Interviewer: A proline sits in a loop among the helices of this site, on a Myb/SANT-like DNA-binding domain-containing protein from Pleurodeles waltl. The binder is a nanobody, numbered sequentially along its chain.

The target is: MARASGERAPAFTAQELEKLVDGDLPQYTLFYGPPDQQVSAHQKKDIWRAIAKDVRTLGVHHRRSTHCRKRWEDIRRWSKKTAEAQLGMASQRGRGARRTMTPLMFRILAVAYPELDGRLRESQQT

The starting nanobody is: EVQLVESGGGLVQAGGSLRLSCVASGITISGKSMAWYRQPPGNERDWVATIYRELELYADSVKGRFTVSRDNAKNTLYLQMNSLEPEDTATYYCWDMKNRIWGQGTLVTVSS

Predicted structure:
């Protein structure tokens, strides 16, 4: 069964990203916390399968668990980078300044990068 | 206002069983990632179990003895604890990760 050559999976929609974040953030410490608080590699794989299954209920595209994990890691990294740019911490020239923090990114920051989250909140209270 | 209220804790002898409940208000728990944590006296909170859709995850220390479940009609999360050991002594909390809300906790004391 052949797929059309050159066809790419569509970008994740906002609703799909919400489900990724809702699926990972509750288990953040289980993935990335101290080694004695993390779940096994097998359990991490099971969680990503469950997240992918949940994302697929939206009917947008058949997202595989590895694609969901990669997209999550990308948006987590991008959230950090965007926050750093707004705080003037990045060496990047102004290109990140065209993207603003979204509500979803703030949710990620609050859990994954609480120091940056706190600094952004302080900078907005002038 | 979102609130989580744990109950069912108490004093039990080793080998005994308890069932903890967590009643949620202000949110619907169906389909959400919900967890149980515990804080032994003088220690940090440790993860116990997570329920996420059909997936049940357990810390190694409780596998085979504890079961997490929920009743969507009663908006209640449960933790069935069997074959309790003195090391299970802790205050048990339910946790709603999306809203970043802990319950007030329920104390479980397991005596030898």
């Amino acid at each position: 069964m052949a797929r059309a050559s050159g066809e790419r999976a569509p970008a994740f929609t906002a609703q799909e990203l919400e489900k990724l974040v809702d699926g990972d953030l509750p288990q953040y410490t289980l993935f990335y916390g101290p080694p004695d608080q993390q779940v096994s590699a097998h359990q991490k794989k099971d969680i990503w399968r469950a997240i992918a299954k949940d994302v697929r209920t939206l009917g947008v595209h058949h997202r595989r668990s590895t694609h969901c994990r990669k997209r999550w890691e990308d948006i987590r990294r991008w959230s950090k980078k965007t926050a750093e740019a707004q705080l003037g911490m990045a060496s990047q020239r102004g290109r990140g300044a065209r993207r603003t923090m979204t509500p979803l990114m703030f949710r990620i920051l609050a859990v994954a990068y609480p120091e940056l989250d706190g600094r952004l909140r302080e900078s907005q209270q002038t | 206002e979102v609130q989580l209220v744990e109950s069912g804790g108490g004093l039990v002898q080793a080998g005994g069983s308890l069932r903890l409940s967590c009643v949620a208000s202000g949110i619907t728990i169906s389909g959400k990632s919900m967890a149980w944590y515990r804080q032994p006296p003088g220690n940090e909170r440790d993860w116990v179990a997570t329920i996420y859709r059909e997936l049940e995850l357990y810390a190694d220390s409780v596998k085979g003895r504890f079961t997490v479940s929920r009743d969507n009609a009663k908006n209640t999360l449960y933790l069935q604890m069997n074959s309790l050991e003195p090391e299970d002594t802790a205050t048990y909390y339910c946790w709603d990760m999306k809203n970043r809300i802990w319950g007030q906790g329920t104390l479980v004391t397991v005596s030898s």

What surrounds that proline?

Designer: All structures and binding outcomes here are computed, not measured. The proline is target P26, and binder S33 and M97 lie against it. The binder's CDR2 loop covers target G23 and the helical stretch from Q43 to D54, while framework W47 rests on target L30 and V39. In CDR3, K98 pairs with target D22.

Interviewer: Summarise the binding consequence of Y52E/L55G/K98Y.

Designer: Reduced predicted binding. Binder Y52 covers target G23, A50 and I51, and L55 lies on target D46, I47 and A50. The mutations put a charge on that largely nonpolar patch, delete the leucine side chain and remove the salt bridge to target D22. No reliable pose emerges, so I can't apportion blame.

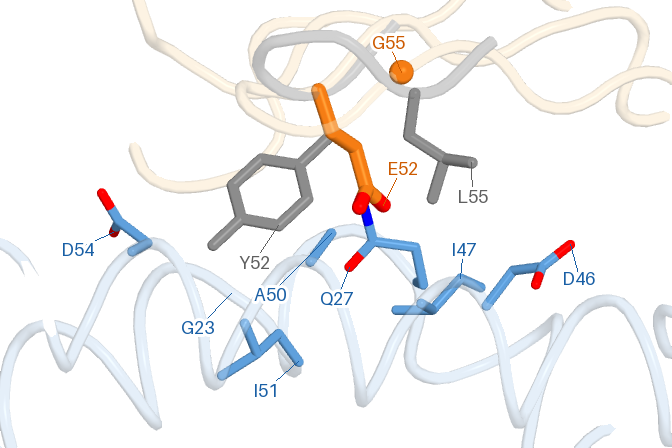
Y52E and L55G overlaid on the earlier pose near target G23, I47 and A50, with old side chains gray, new ones orange and target residues blue. Only one of the repeated predictions is pictured each time, with dashes for its possible hydrogen bonds; the text counts only contacts that most of the models share.

Interviewer: Does the nanobody bind better with L57N/M97W/R100M?

Designer: No, it's predicted to bind worse, and its placement is uncertain. Binder L57 packs against target Q43 and I47, where asparagine offers less nonpolar surface. Tryptophan may be too bulky for M97's place against target L25, P26 and V111. Binder R100 only grazes V111.

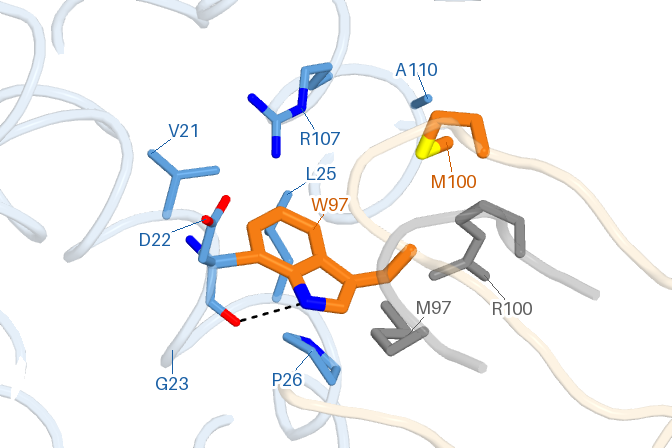
M97W and R100M with target L25, P26 and R107.

Interviewer: Would T50F/Y52V/R100F disrupt binding?

Designer: Yes, modelled binding is weaker, with no dependable pose. Binder T50 only brushes target Q27 and L30, but that needn't mean there is room for a ring. Valine also lacks tyrosine's broad face for covering target G23 and A50.

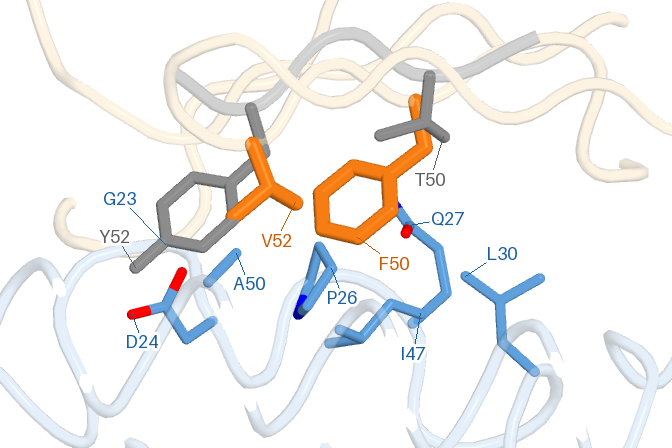
Y52V and T50F with target G23, Q27, L30 and A50.

Interviewer: Describe the change in predicted affinity from T50D/M97E/R100W.

Designer: Predicted affinity falls sharply, and the complex doesn't settle. Acids now occupy positions that faced target L30, L25 and P26. Burying them without a partner would be costly, though the tryptophan could also contribute.

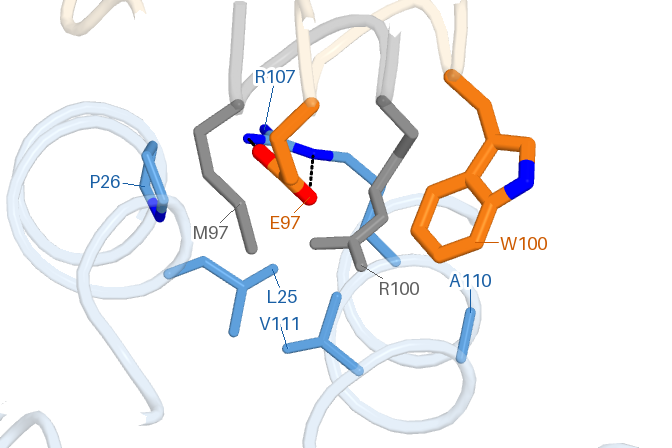
M97E and R100W with target L25, P26 and V111.

Interviewer: Does T50I/L55P weaken or strengthen binding?

Designer: It weakens predicted binding greatly, leaving no trustworthy pose. Proline shortens binder L55's reach toward the target helix and constrains the CDR2 backbone, while isoleucine adds bulk at position 50. Either could be responsible.

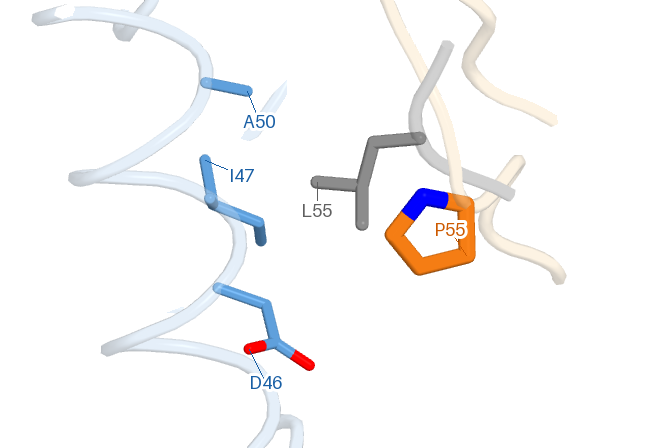
L55P with target D46, I47 and A50.

Interviewer: What is the binding consequence of M97G/N99R?

Designer: Greatly enhanced predicted binding, so this becomes the running best. Glycine gives up methionine's packing and just grazes target P26, and position 99 has no lasting contact before or after. But binder R100 gains a hydrogen bond to the backbone of target L25. Perhaps losing the side chain lets CDR3 settle differently, although the two mutations aren't tested apart.

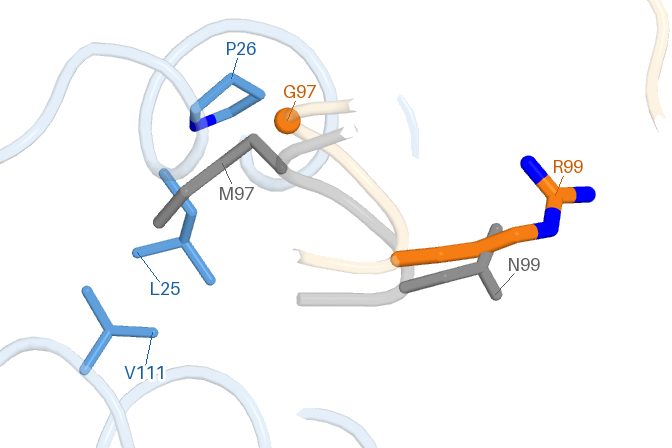
M97G and N99R with target L25, P26 and V111.

Interviewer: From there, does it bind better with Y52F/L55F/K98P?

Designer: No, far worse in the prediction, with no clear pose. Position 52 keeps its ring but loses the hydroxyl, a larger side chain replaces L55 against target D46 and I47, and proline cannot form K98's salt bridge to target D22.

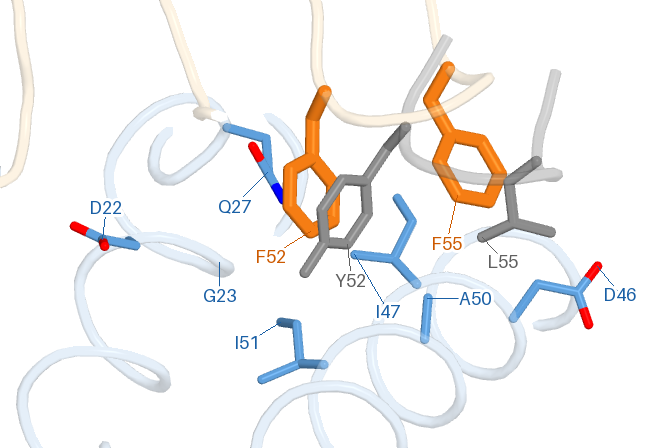
Y52F and L55F with target G23, I47 and A50.

Interviewer: Would Y52R/R53G/G97P disrupt binding?

Designer: Yes, severely, by the prediction, and the binder finds no convincing position. Binder R53's salt bridge to target D54 is removed, and a charge replaces the ring over target G23, A50 and I51. Proline may also forbid a CDR3 shape that glycine allows.

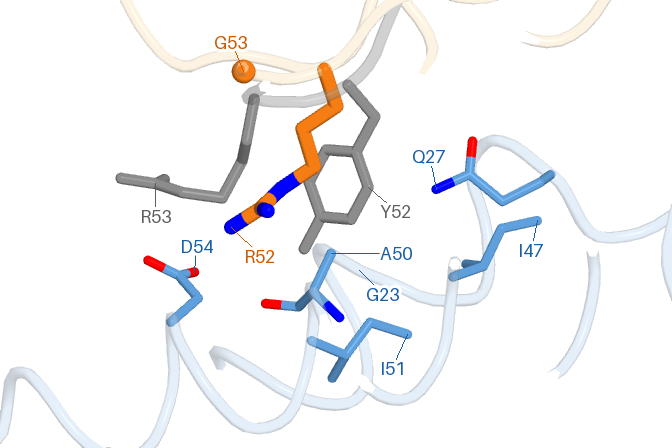
Y52R and R53G overlaid on the earlier pose near target G23, A50 and D54.

Interviewer: How does predicted affinity change with S33M/K98R?

Designer: Predicted affinity falls. Methionine packs against target P26 and Q27 but loses serine's hydrogen bond to Q27. Arginine keeps the salt bridge to target D22, yet comes close to the positive target R107. Those costs seem to outweigh a new hydrogen bond from binder Y52 to target D54.

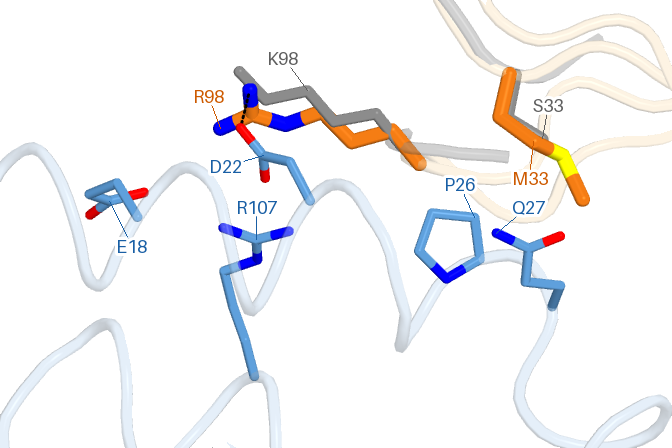
K98R and S33M with target D22, P26, Q27 and R107.

Interviewer: Does L55K/W95V weaken or strengthen binding?

Designer: It weakens modelled binding a great deal, and the nanobody docks differently. Position 55 leaves target D46 and I47, and the lysine ends up against target D22, near the like charge of target K19. In CDR3, valine loses W95's contact with target P26. Both nonpolar contacts probably help hold the earlier orientation.

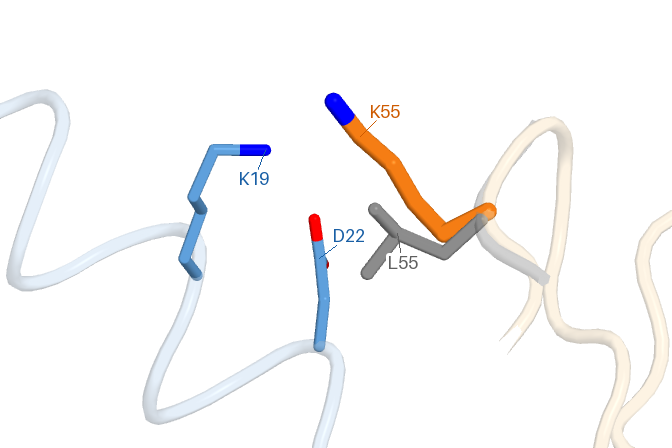
L55K with target K19 and D22, the earlier binder overlaid on this design's pose.

Interviewer: Summarise the effect of L55M/W95Y.

Designer: Reduced predicted binding. Methionine keeps target D46 and I47 and reaches A50 too. However, tyrosine doesn't hold W95's contact with target P26, and binder R100 loses its hydrogen bond to target L25. That points toward position 95, without proving it.

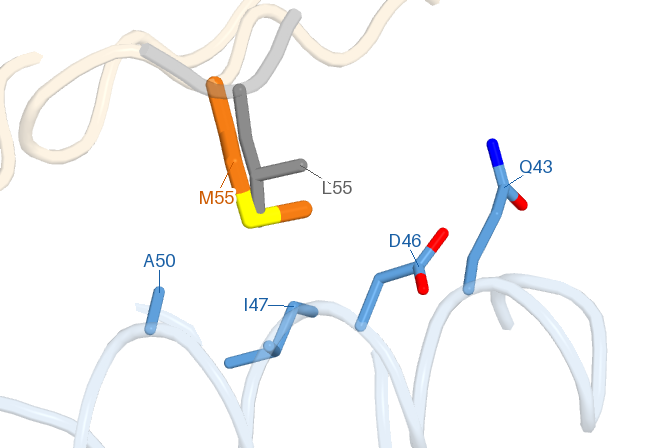
L55M with target D46, I47 and A50.

Interviewer: Does it bind better with K32S/E54D/L57I?

Designer: Yes, better as modelled, and this is now the running best. Binder E54 hardly reaches target K53, whereas the shorter aspartate forms a salt bridge with it. Isoleucine keeps target I47 but lets go of Q43, and position 32 stays out of steady contact. The new charge pair is a plausible cause, though it isn't isolated.

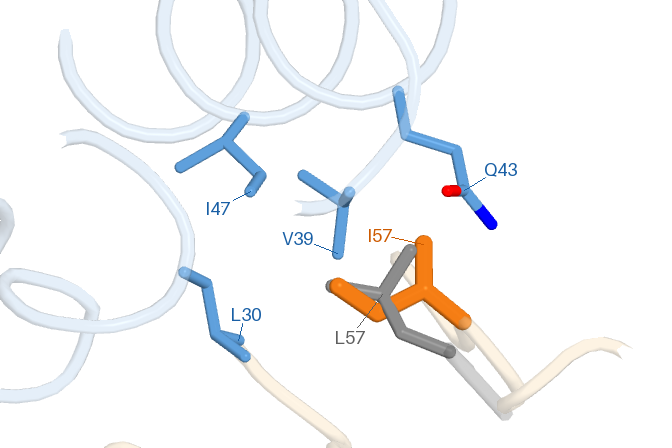
L57I with target V39, Q43 and I47.

Interviewer: Would G97V/K98R disrupt binding?

Designer: Yes, predicted binding is badly disrupted, and the pose becomes unreliable. Binder K98 pairs with target D22, and arginine can keep that bridge, as the S33M/K98R design shows. I therefore suspect the branched valine, which may crowd target P26 or strain CDR3.

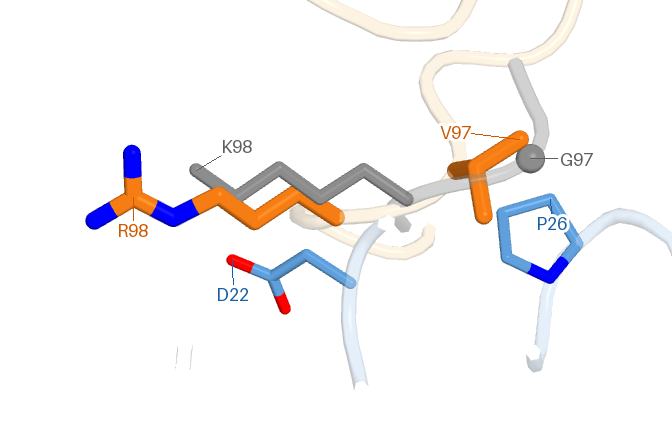
K98R and G97V with target D22 and P26.

Interviewer: Describe what I57F/Y58L/G97E does to predicted affinity.

Designer: Predicted affinity falls steeply, with no credible pose to inspect. A ring replaces the compact isoleucine on target I47, and an acid replaces glycine beside target P26. Binder Y58 has only a light touch on target Q43 in the running best, so its part is hard to judge.

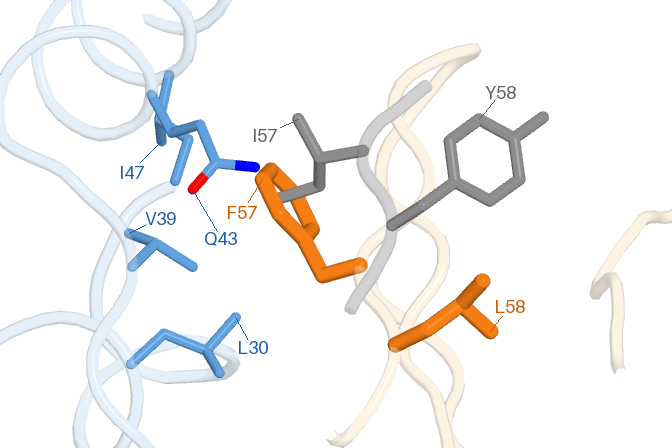
I57F and Y58L with target V39, Q43 and I47.

Interviewer: Does R53A/I57Y/G97M weaken or strengthen binding?

Designer: It weakens predicted binding substantially. Alanine loses the salt bridge to target D54 and just skims A50. Tyrosine adds target V39 to its I47 contact, and methionine packs on target P26. Meanwhile binder W47 loses V39, W95 loses P26 and L55 loses A50. The larger side chains seem to displace existing contacts.

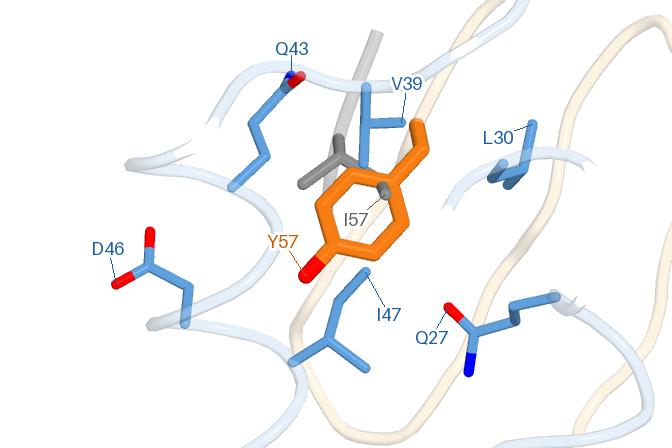
I57Y with target V39, Q43 and I47.

Interviewer: What is the consequence of E56I/K98H?

Designer: Enhanced predicted binding, making it the running best. Histidine trades the salt bridge with target D22 for packing against that residue and a hydrogen bond to its backbone, which may be a snugger fit. Position 56 has no steady contact either way, so the contacts can't explain any share it has.

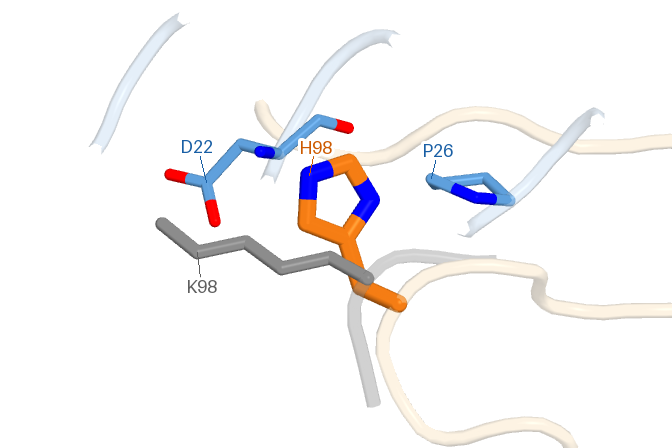
K98H with target D22 and P26.

Interviewer: Does it bind better with Y52T/H98N?

Designer: No, it's expected to bind far worse, and the pose shifts. Threonine leaves tyrosine's patch on target G23, A50 and I51 for target D22, while asparagine makes no lasting contact. Binder D54 loses its bridge to target K53, and L55 comes off target A50. Two rings that apparently seat the loops are gone together.

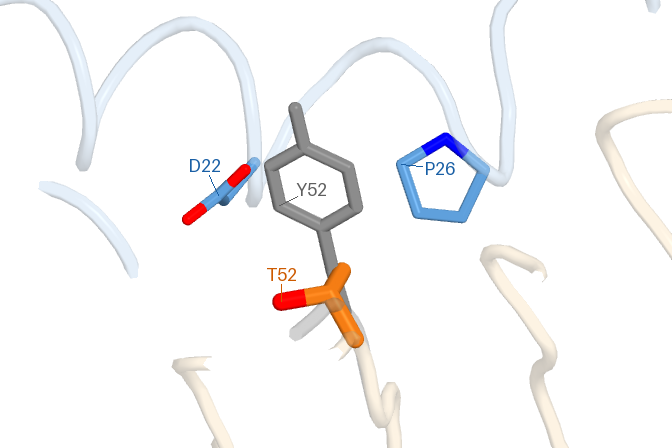
Y52T with target D22 and P26, the earlier binder overlaid on this design's pose.

Interviewer: Would I57L/H98K disrupt binding?

Designer: Yes, predicted binding is weaker. Both positions revert to their starting residues. Leucine regains target Q43 and lysine regains the bridge to target D22, but histidine's hydrogen bond goes, as does the one from binder Y58's backbone to Q43. So isoleucine and histidine are favored as a pair, even at the cost of a salt bridge.

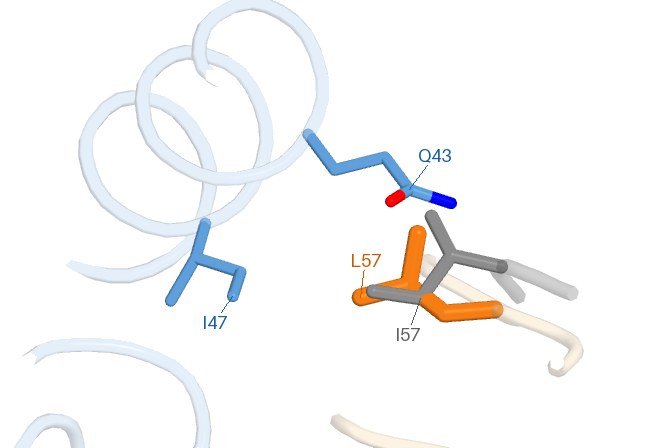
I57L with target Q43 and I47.

Interviewer: Which design is best overall?

Designer: The one carrying K32S/E54D/E56I/L57I/M97G/K98H/N99R. Its modelled interface is confident, and its predicted binding is far better than the start's.

Its sequence is: EVQLVESGGGLVQAGGSLRLSCVASGITISGSSMAWYRQPPGNERDWVATIYRDLIIYADSVKGRFTVSRDNAKNTLYLQMNSLEPEDTATYYCWDGHRRIWGQGTLVTVSS

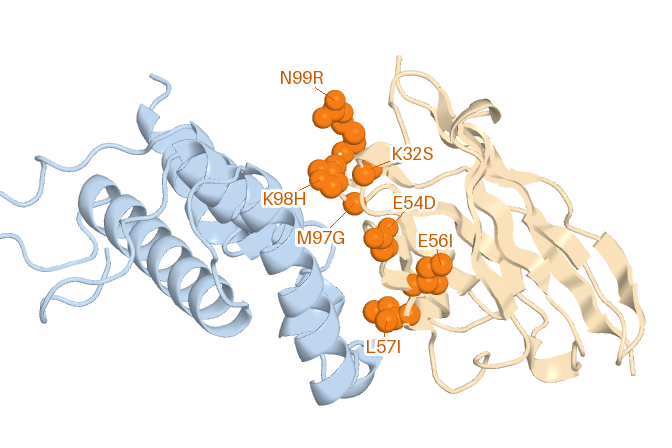
The final complex, with the target pale blue, the binder pale orange and side chains that differ from the start as orange spheres.

Interviewer: What does this target want from a binder?

Designer: The predictions favor nonpolar cover from CDR2: binder Y52 over target G23, A50 and I51, with L55 and I57 on target I47, and framework W47 on target L30 and V39 alongside. They favor complementary charges, binder R53 to target D54 and binder D54 to target K53, although R53 also lies near the positive target K19.

Around target P26, they favor binder S33 hydrogen bonding to target Q27, tryptophan kept at 95 and glycine at 97. Hydrogen bonds involving backbone complete the interface, from binder H98 to target D22, R100 to target L25 and Y58 to target Q43.

They disfavor replacing Y52, putting rings at 57, refilling position 97, and placing charges or proline against the nonpolar patches. Every design changes several residues at once, so these preferences are inferences from combinations.